# Mutational analysis of a nanobody against a HicB-like antitoxin

The target is a bacterial protein containing a HicB-like antitoxin domain.

Target sequence: MAKQRKLHVLEYELAVKVNKDPSGGFVAKSLVWKDCYAQGDTIDEVTNEIASVAASLIELYKEEGLTIPLKEKKTSKAIFRIPVYTS

Starting nanobody, numbered sequentially along its chain: QVQLVESGGALVQPGGSLRLSCAASGFTFSRSFMRWYRQAPGKEREWVAGITSRGGYTSYEDSVKGRFTISRDDARNTVYLQMNSLKPEDTAVYYCAKLVYRRGSGAYDYWGQGTQVTVSS

Predicted structure:
Amino acid sequence: MAKQRKLHVLEYELAVKVNKDPSGGFVAKSLVWKDCYAQGDTIDEVTNEIASVAASLIELYKEEGLTIPLKEKKTSKAIFRIPVYTS
Amino acid sequence: QVQLVESGGALVQPGGSLRLSCAASGFTFSRSFMRWYRQAPGKEREWVAGITSRGGYTSYEDSVKGRFTISRDDARNTVYLQMNSLKPEDTAVYYCAKLVYRRGSGAYDYWGQGTQVTVSS
Repeated sequence: MAKQRKLHVLEYELAVKVNKDPSGGFVAKSLVWKDCYAQGDTIDEVTNEIASVAASLIELYKEEGLTIPLKEKKTSKAIFRIPVYTS
Repeated sequence: QVQLVESGGALVQPGGSLRLSCAASGFTFSRSFMRWYRQAPGKEREWVAGITSRGGYTSYEDSVKGRFTISRDDARNTVYLQMNSLKPEDTAVYYCAKLVYRRGSGAYDYWGQGTQVTVSS
């Protein structure tokens, strides 16, 4: 069962989908930024990992002059909660 | 010192296949996420494929999905890109990349020199 979440990473919103991996553990991937994905042993671990990967990718893309395919968000205190849905 | 060396690029006809290799050194390869990027003349460099450190998850840009396969051999510190059903639009310099993030040091990537793939009828 896939879970969808929205995370705040720097000045961006990151919408992610978390799936259980058949070989064990979990994979998180951005809904729109295919370069942005992570794996972990628990849902909490993979959520933290993809946020870290996203921060790194944002810095990389800015340094290289590449387009970041995420919506910018006005500064928030990370109050935003991501609903979990099944498609 | 991180080094990434791509190889295997060539001139091929449409419909052909190539296997690119990226030999890696200077870091813990088995704990690294590895990626392939490409850059066609006059275009921005674009992400093509990625593989997690465990190899359990691979991801592909939509235009190459089903045609390209990324894989890794941790014993040889090498990541591969198998490219099948090549099209002229796949013509580009292909780069292997490793993303590095360290708290307090910032984030940056390491790129290889690139290997040229040309698909021409």

All structures and binding effects described here are computed predictions, not experimental measurements.

## The CDR3 loop

The first mutant carries A107N in CDR3, and its predicted affinity increases over the starting design. The alanine rests against target S56 and hydrogen-bonds through its backbone to target E59, whereas the asparagine makes no persistent contact. The contacts therefore do not explain the gain. This mutant becomes the parent, the best design so far, on which further mutations are made.

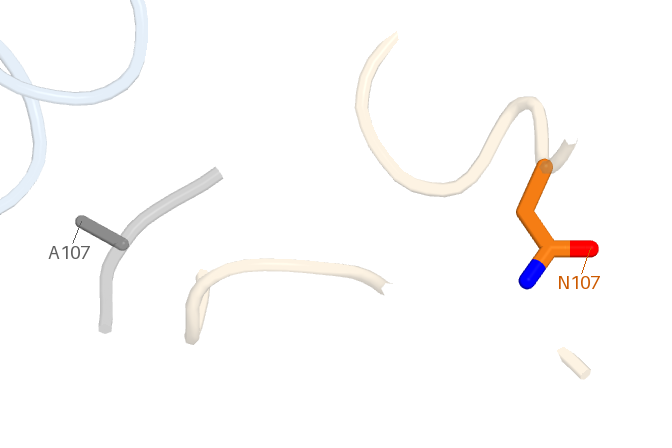
A107N is shown with no target residue near enough to draw; throughout the close-ups, old side chains are gray, new ones orange and target residues blue. In every panel, a dashed line is a polar contact in that particular model; the text goes by what most predictions agree on, which may be fewer bonds.

## CDR2 and CDR1 at the target strand

With S53E in CDR2, predicted affinity decreases sharply, and the parent is kept. The serine only grazes target Q39, and the mutant cannot be placed reliably on the target. A longer, negatively charged side chain may be hard to accommodate beside this strand.

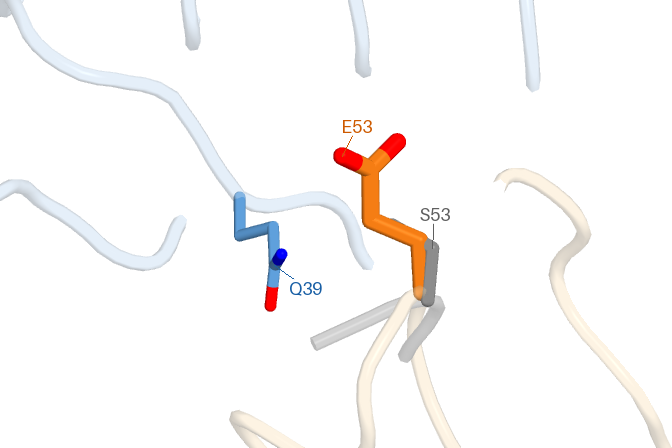
S53E is shown beside target Q39, overlaid on the parent's pose.

R35W, in CDR1, also produces a large decrease in predicted affinity. The arginine forms a salt bridge with target D35, hydrogen-bonds to its backbone and lies against target Y37. Tryptophan yields no dependable model of the complex, plausibly because a rigid, neutral ring cannot reproduce this charge pairing.

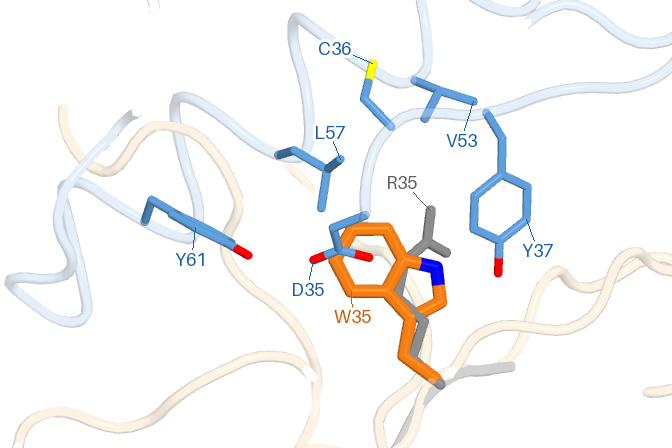
R35W is overlaid on the parent's pose near target D35, C36 and Y37.

## CDR3 along the target helix

Predicted affinity decreases steeply for the CDR3 double mutant L99Y/R103V. In the parent, L99 sits against target S56 and L57, while R103 forms a salt bridge with target E63. The mutant's binding mode is uncertain. Crowding at the helix or loss of the charge pair could be responsible, but the mutations cannot be judged separately.

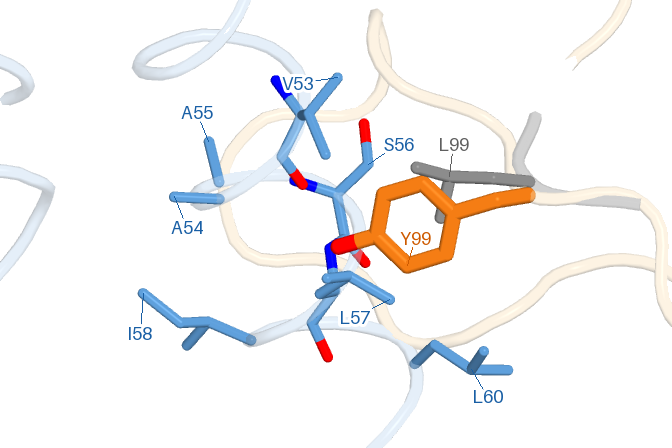
L99Y is overlaid on the parent's pose near target V53, S56, L57 and L60.

For Y101L/D109N, also in CDR3, predicted affinity increases. Neither original residue holds a stable contact in the parent. In the mutant, L101 brushes target E49, S52 and S56, N109 rests on target L60, and the backbone of binder V100 gains a hydrogen bond to target S56. A smaller side chain and the removal of a negative charge may help the loop settle against this acidic helix, although neither can be credited alone. Both mutations are carried forward.

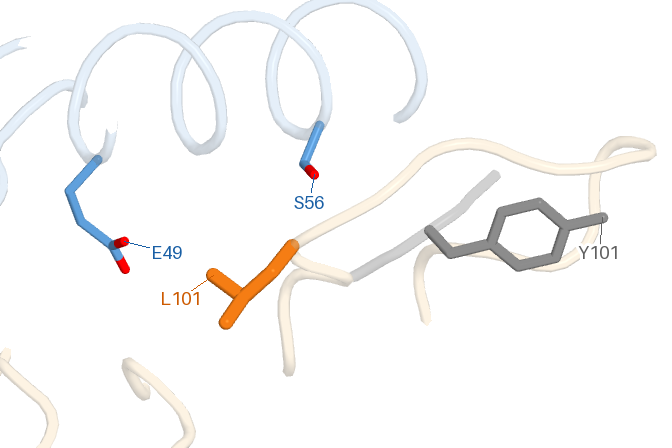
Y101L is shown with target E49 and S56.

## The strand-facing surface and CDR3

Combining F33K in CDR1 with G56H in CDR2 greatly decreases predicted affinity. The parent's F33 makes nonpolar contact with target A38 and V53, and G56 lies just within reach of target D21 and S23. No convincing complex emerges for the mutant. A charge beside nonpolar residues, added bulk in CDR2, or both could account for this.

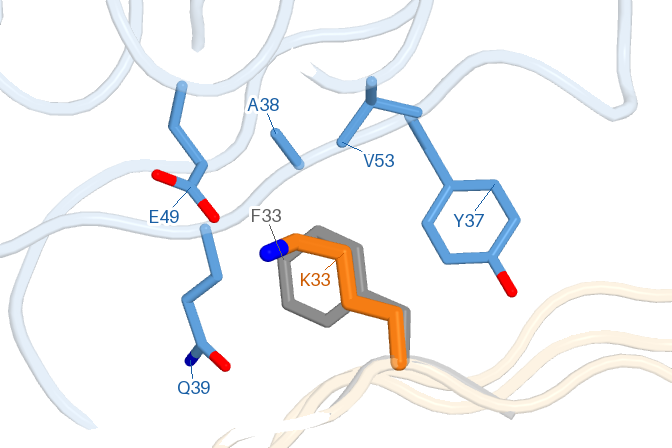
F33K is overlaid on the parent's pose near target Y37, A38 and V53.

The CDR1 mutation R35P brings a large decrease in predicted affinity and leaves the binding mode unresolved. Proline can supply neither the arginine's salt bridge nor its hydrogen bond to target D35, and it offers less surface to target Y37. Since tryptophan fares similarly, loss of the arginine's chemistry is the simplest inference.

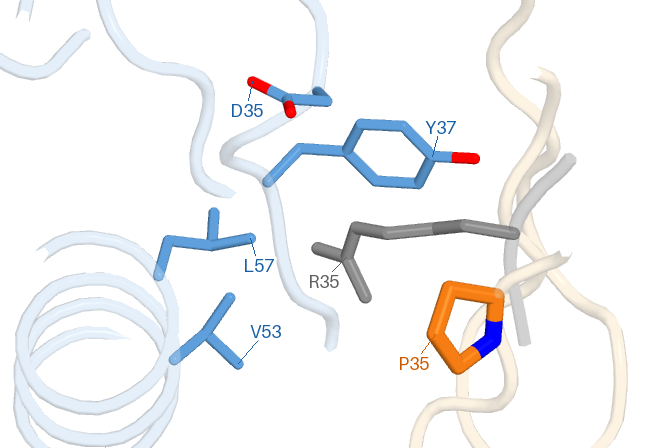
R35P is shown with target D35, Y37, V53 and L57.

G106N, in CDR3, leaves predicted affinity essentially unchanged. The glycine has only marginal contact with target E63, and the asparagine finds no lasting partner, suggesting a peripheral position. The parent keeps its glycine.

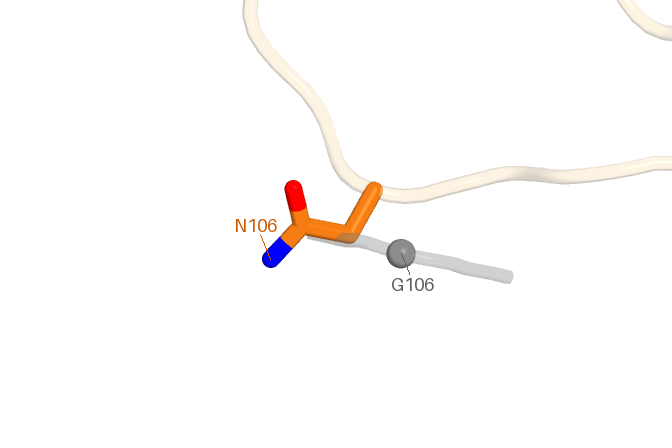
G106N is shown with no target residue close enough to draw.

## CDR2 over the target strands

When Y57M is introduced into CDR2, predicted affinity decreases markedly. The tyrosine lies across target V27, K29 and Y37, while the methionine mutant has no well-defined placement. A flexible chain is probably a poor substitute for a broad ring on this surface.

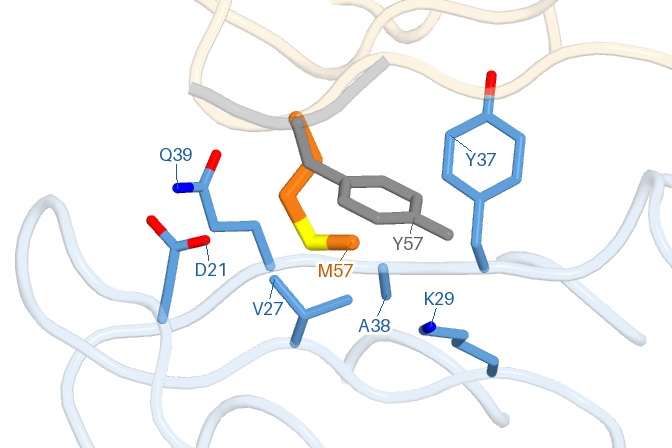
Y57M is overlaid on the parent's pose near target V27, K29 and Y37.

Y57H likewise causes a large decrease in predicted affinity, again without a reliable complex. Histidine is aromatic but smaller and more polar, so a ring alone seems insufficient to cover target V27, K29 and Y37. The tyrosine stays.

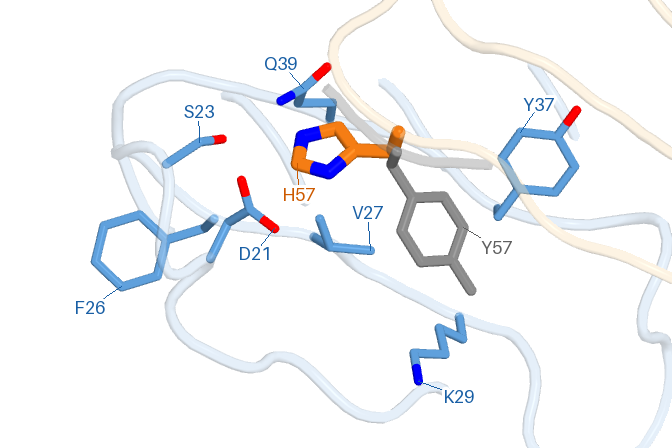
Y57H is overlaid on the parent's pose beside target V27, K29, Y37 and Q39.

## CDR1 at the strand backbone

With F33Q, predicted affinity increases substantially. The phenylalanine's contacts with target A38 and V53 give way to a glutamine that lies against target Y37 and hydrogen-bonds to its backbone. Binder R35 gains packing against target D35, and G56 gains a backbone hydrogen bond to target Q39. Meanwhile, binder Y37 and W111 lose their packing against target D35 and L60, respectively. A neutral amide appears well suited here because it can satisfy a polar backbone group that phenylalanine cannot. This mutant becomes the parent.

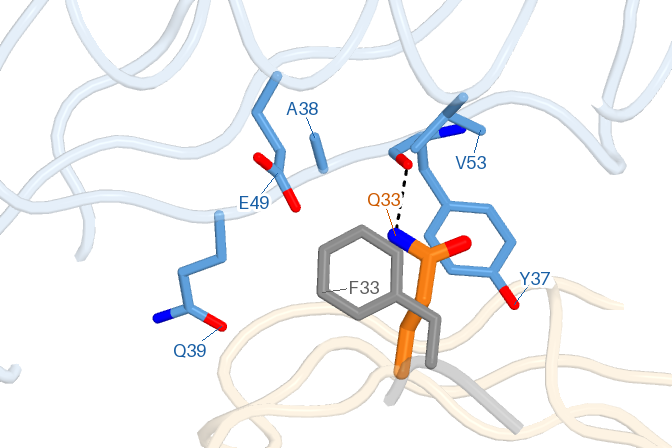
F33Q is shown with target Y37, A38, Q39 and V53.

## CDR2 and CDR3 across strand and helix

Y57I/R103F, spanning CDR2 and CDR3, strongly decreases predicted affinity. Isoleucine touches target V27 and Q39 but gives up the tyrosine's contacts with target K29 and Y37, while F103 lacks the arginine's glancing contact with target L10. Hydrogen bonds from binder Q33, G56 and S59 disappear, although W111 returns to target L60. The single mutants at position 57 implicate the lost tyrosine, without excluding an effect of R103F.

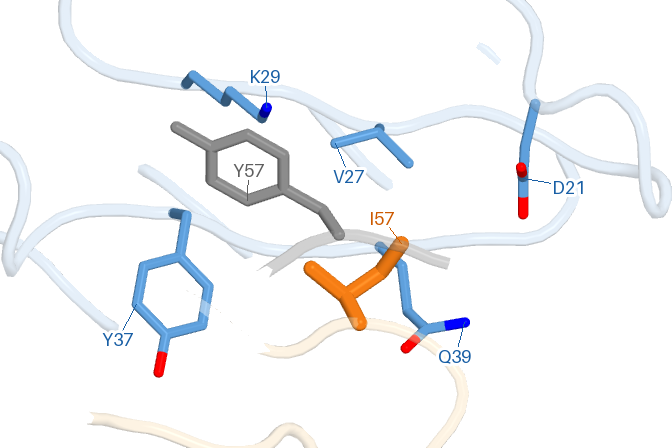
Y57I is shown with target V27, K29, Y37 and Q39.

A large decrease in predicted affinity follows R54N/L99F, in the same loops. The parent's R54 forms a salt bridge with target D41 and a hydrogen bond to the backbone of target G40. Asparagine loses these, but keeps the contacts with target Q39 and bonds to target D21. F99 retains the leucine's contacts with target V53 and L57, but not S56. Binder S53 gains hydrogen bonding to target Q39, while losses elsewhere include the Q33 hydrogen bond and the salt bridge from framework R45 to target E64. Either mutation could drive the result.

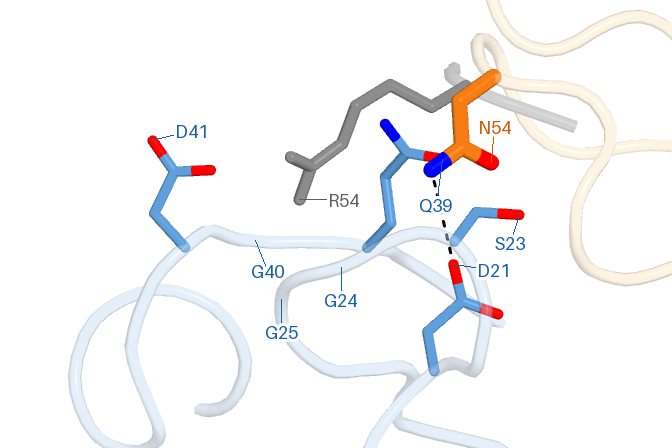
R54N is shown with target D21, Q39, G40 and D41.

R54G on its own decreases predicted affinity, though less severely. Glycine preserves the backbone hydrogen bond to target Q39 but has no side chain to lie against it or reach target G40 and D41. The binder's R45 salt bridge and G56 hydrogen bond are also lost. The arginine's length and charge thus appear useful.

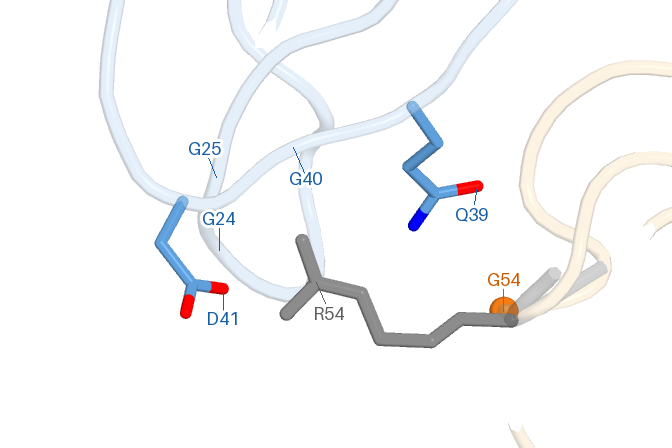
R54G is shown with target Q39, G40 and D41.

For L99H in CDR3, predicted affinity decreases sharply. Leucine spans target V53, S56 and L57, whereas histidine retains only L57. The binder also loses R35 packing against target D35, the R45 salt bridge and the G56 hydrogen bond. This largely nonpolar helix face seems to prefer an aliphatic side chain, consistent with the double mutants carrying tyrosine or phenylalanine here.

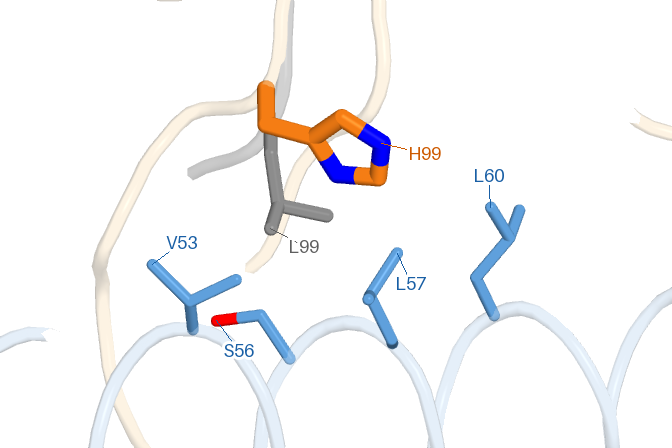
L99H is shown with target V53, S56, L57 and L60.

## The centre and rim of the interface

G50A, at the base of CDR2, greatly decreases predicted affinity. Glycine scarcely meets target Y37, while alanine packs against it. Binder Y37 and W111 regain packing, but the backbone hydrogen bonds from M34 to target Y37 and from G56 to target Q39 vanish, as does R35 packing against target D35. The added methyl group may act as a wedge that keeps the binder from seating closely.

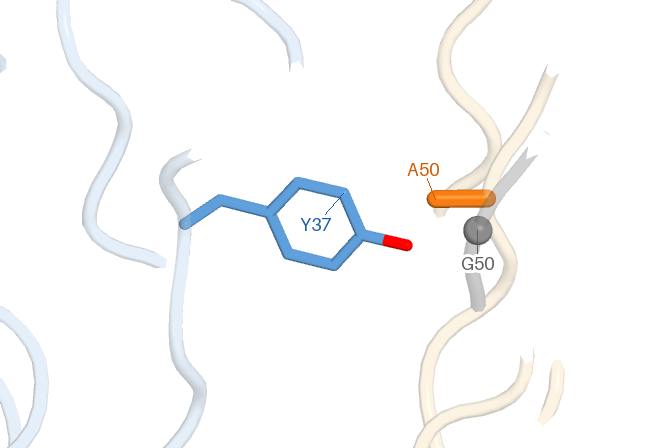
G50A is shown beside target Y37.

In the CDR1 and CDR3 mutant R35S/R103Q, predicted affinity again decreases steeply. Serine only skims target D35 and Y37, without the arginine's salt bridge or hydrogen bond, and Q103 loses a faint contact with target L10. Binder S59 gains packing against target Y37, but M34 loses its hydrogen bond and L99 its contact with target S56. The other position 35 mutants suggest that R35S is the main cause, though it is not isolated here.

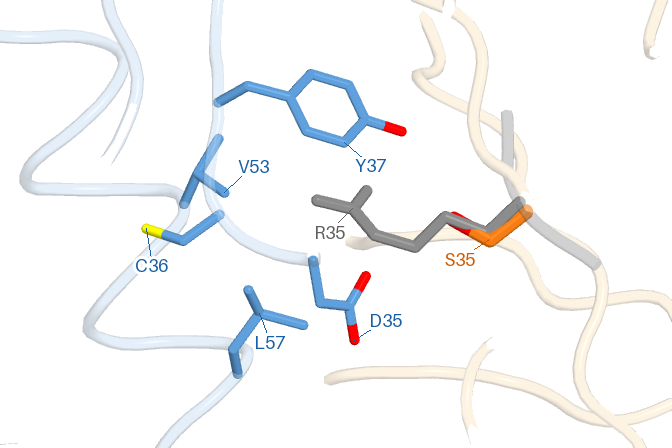
R35S is shown with target D35, C36 and Y37.

Predicted affinity stays about level with G56T/Y108T, in CDR2 and CDR3. T56 exchanges the glycine's backbone hydrogen bond to target Q39 for a hydrogen bond to target D21, while T108 gives up the tyrosine's contacts with target S56 and E59. Binder W111 gains packing against target L60, and R35 loses packing against target D35. These changes may offset one another, and the parent is retained.

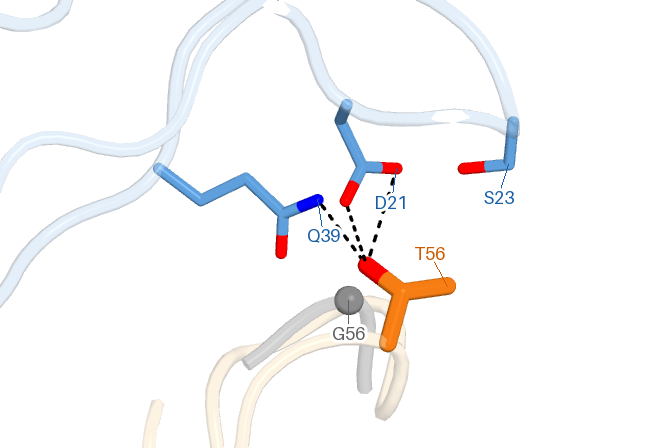
G56T is shown with target D21, S23 and Q39.

## The interface as a whole

The best design overall is F33Q/Y101L/A107N/D109N, with a confidently modelled interface and a large increase in predicted affinity over the start.

Final sequence: QVQLVESGGALVQPGGSLRLSCAASGFTFSRSQMRWYRQAPGKEREWVAGITSRGGYTSYEDSVKGRFTISRDDARNTVYLQMNSLKPEDTAVYYCAKLVLRRGSGNYNYWGQGTQVTVSS

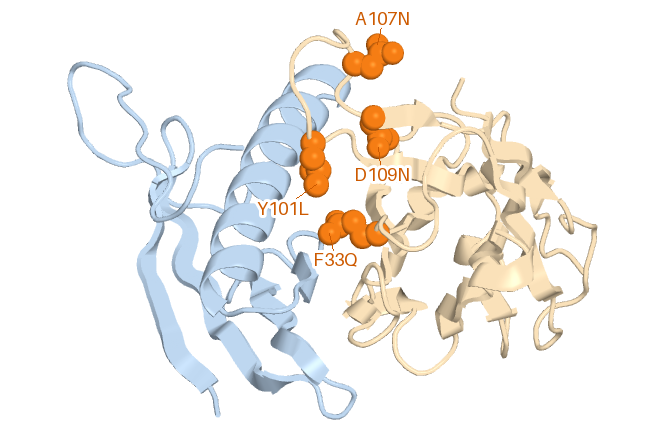
The final complex is shown with the target in pale blue, the binder in pale orange and side chains that differ from the start as orange spheres.

The predictions favor a binder that meets the target segment from D35 to D41 with well-placed polar groups. On the binder, this means glutamine at 33 for the backbone of target Y37, arginine at 35 for target D35 and arginine at 54 for target D41. Glycine at 50 appears to leave room for this close approach. Packing is best served by tyrosine at 57, over target V27, K29 and Y37, and by leucine at 99, against the helix. Elsewhere in CDR3, the predictions favor N107 and the L101/N109 pair.

They disfavor removing the arginine at 35 or 54, enlarging G50, placing glutamate at 53, substituting a smaller residue for Y57 or putting a ring at 99. Binder position 106 tolerates asparagine, and positions 56 and 108 together tolerate threonine, with no clear predicted benefit.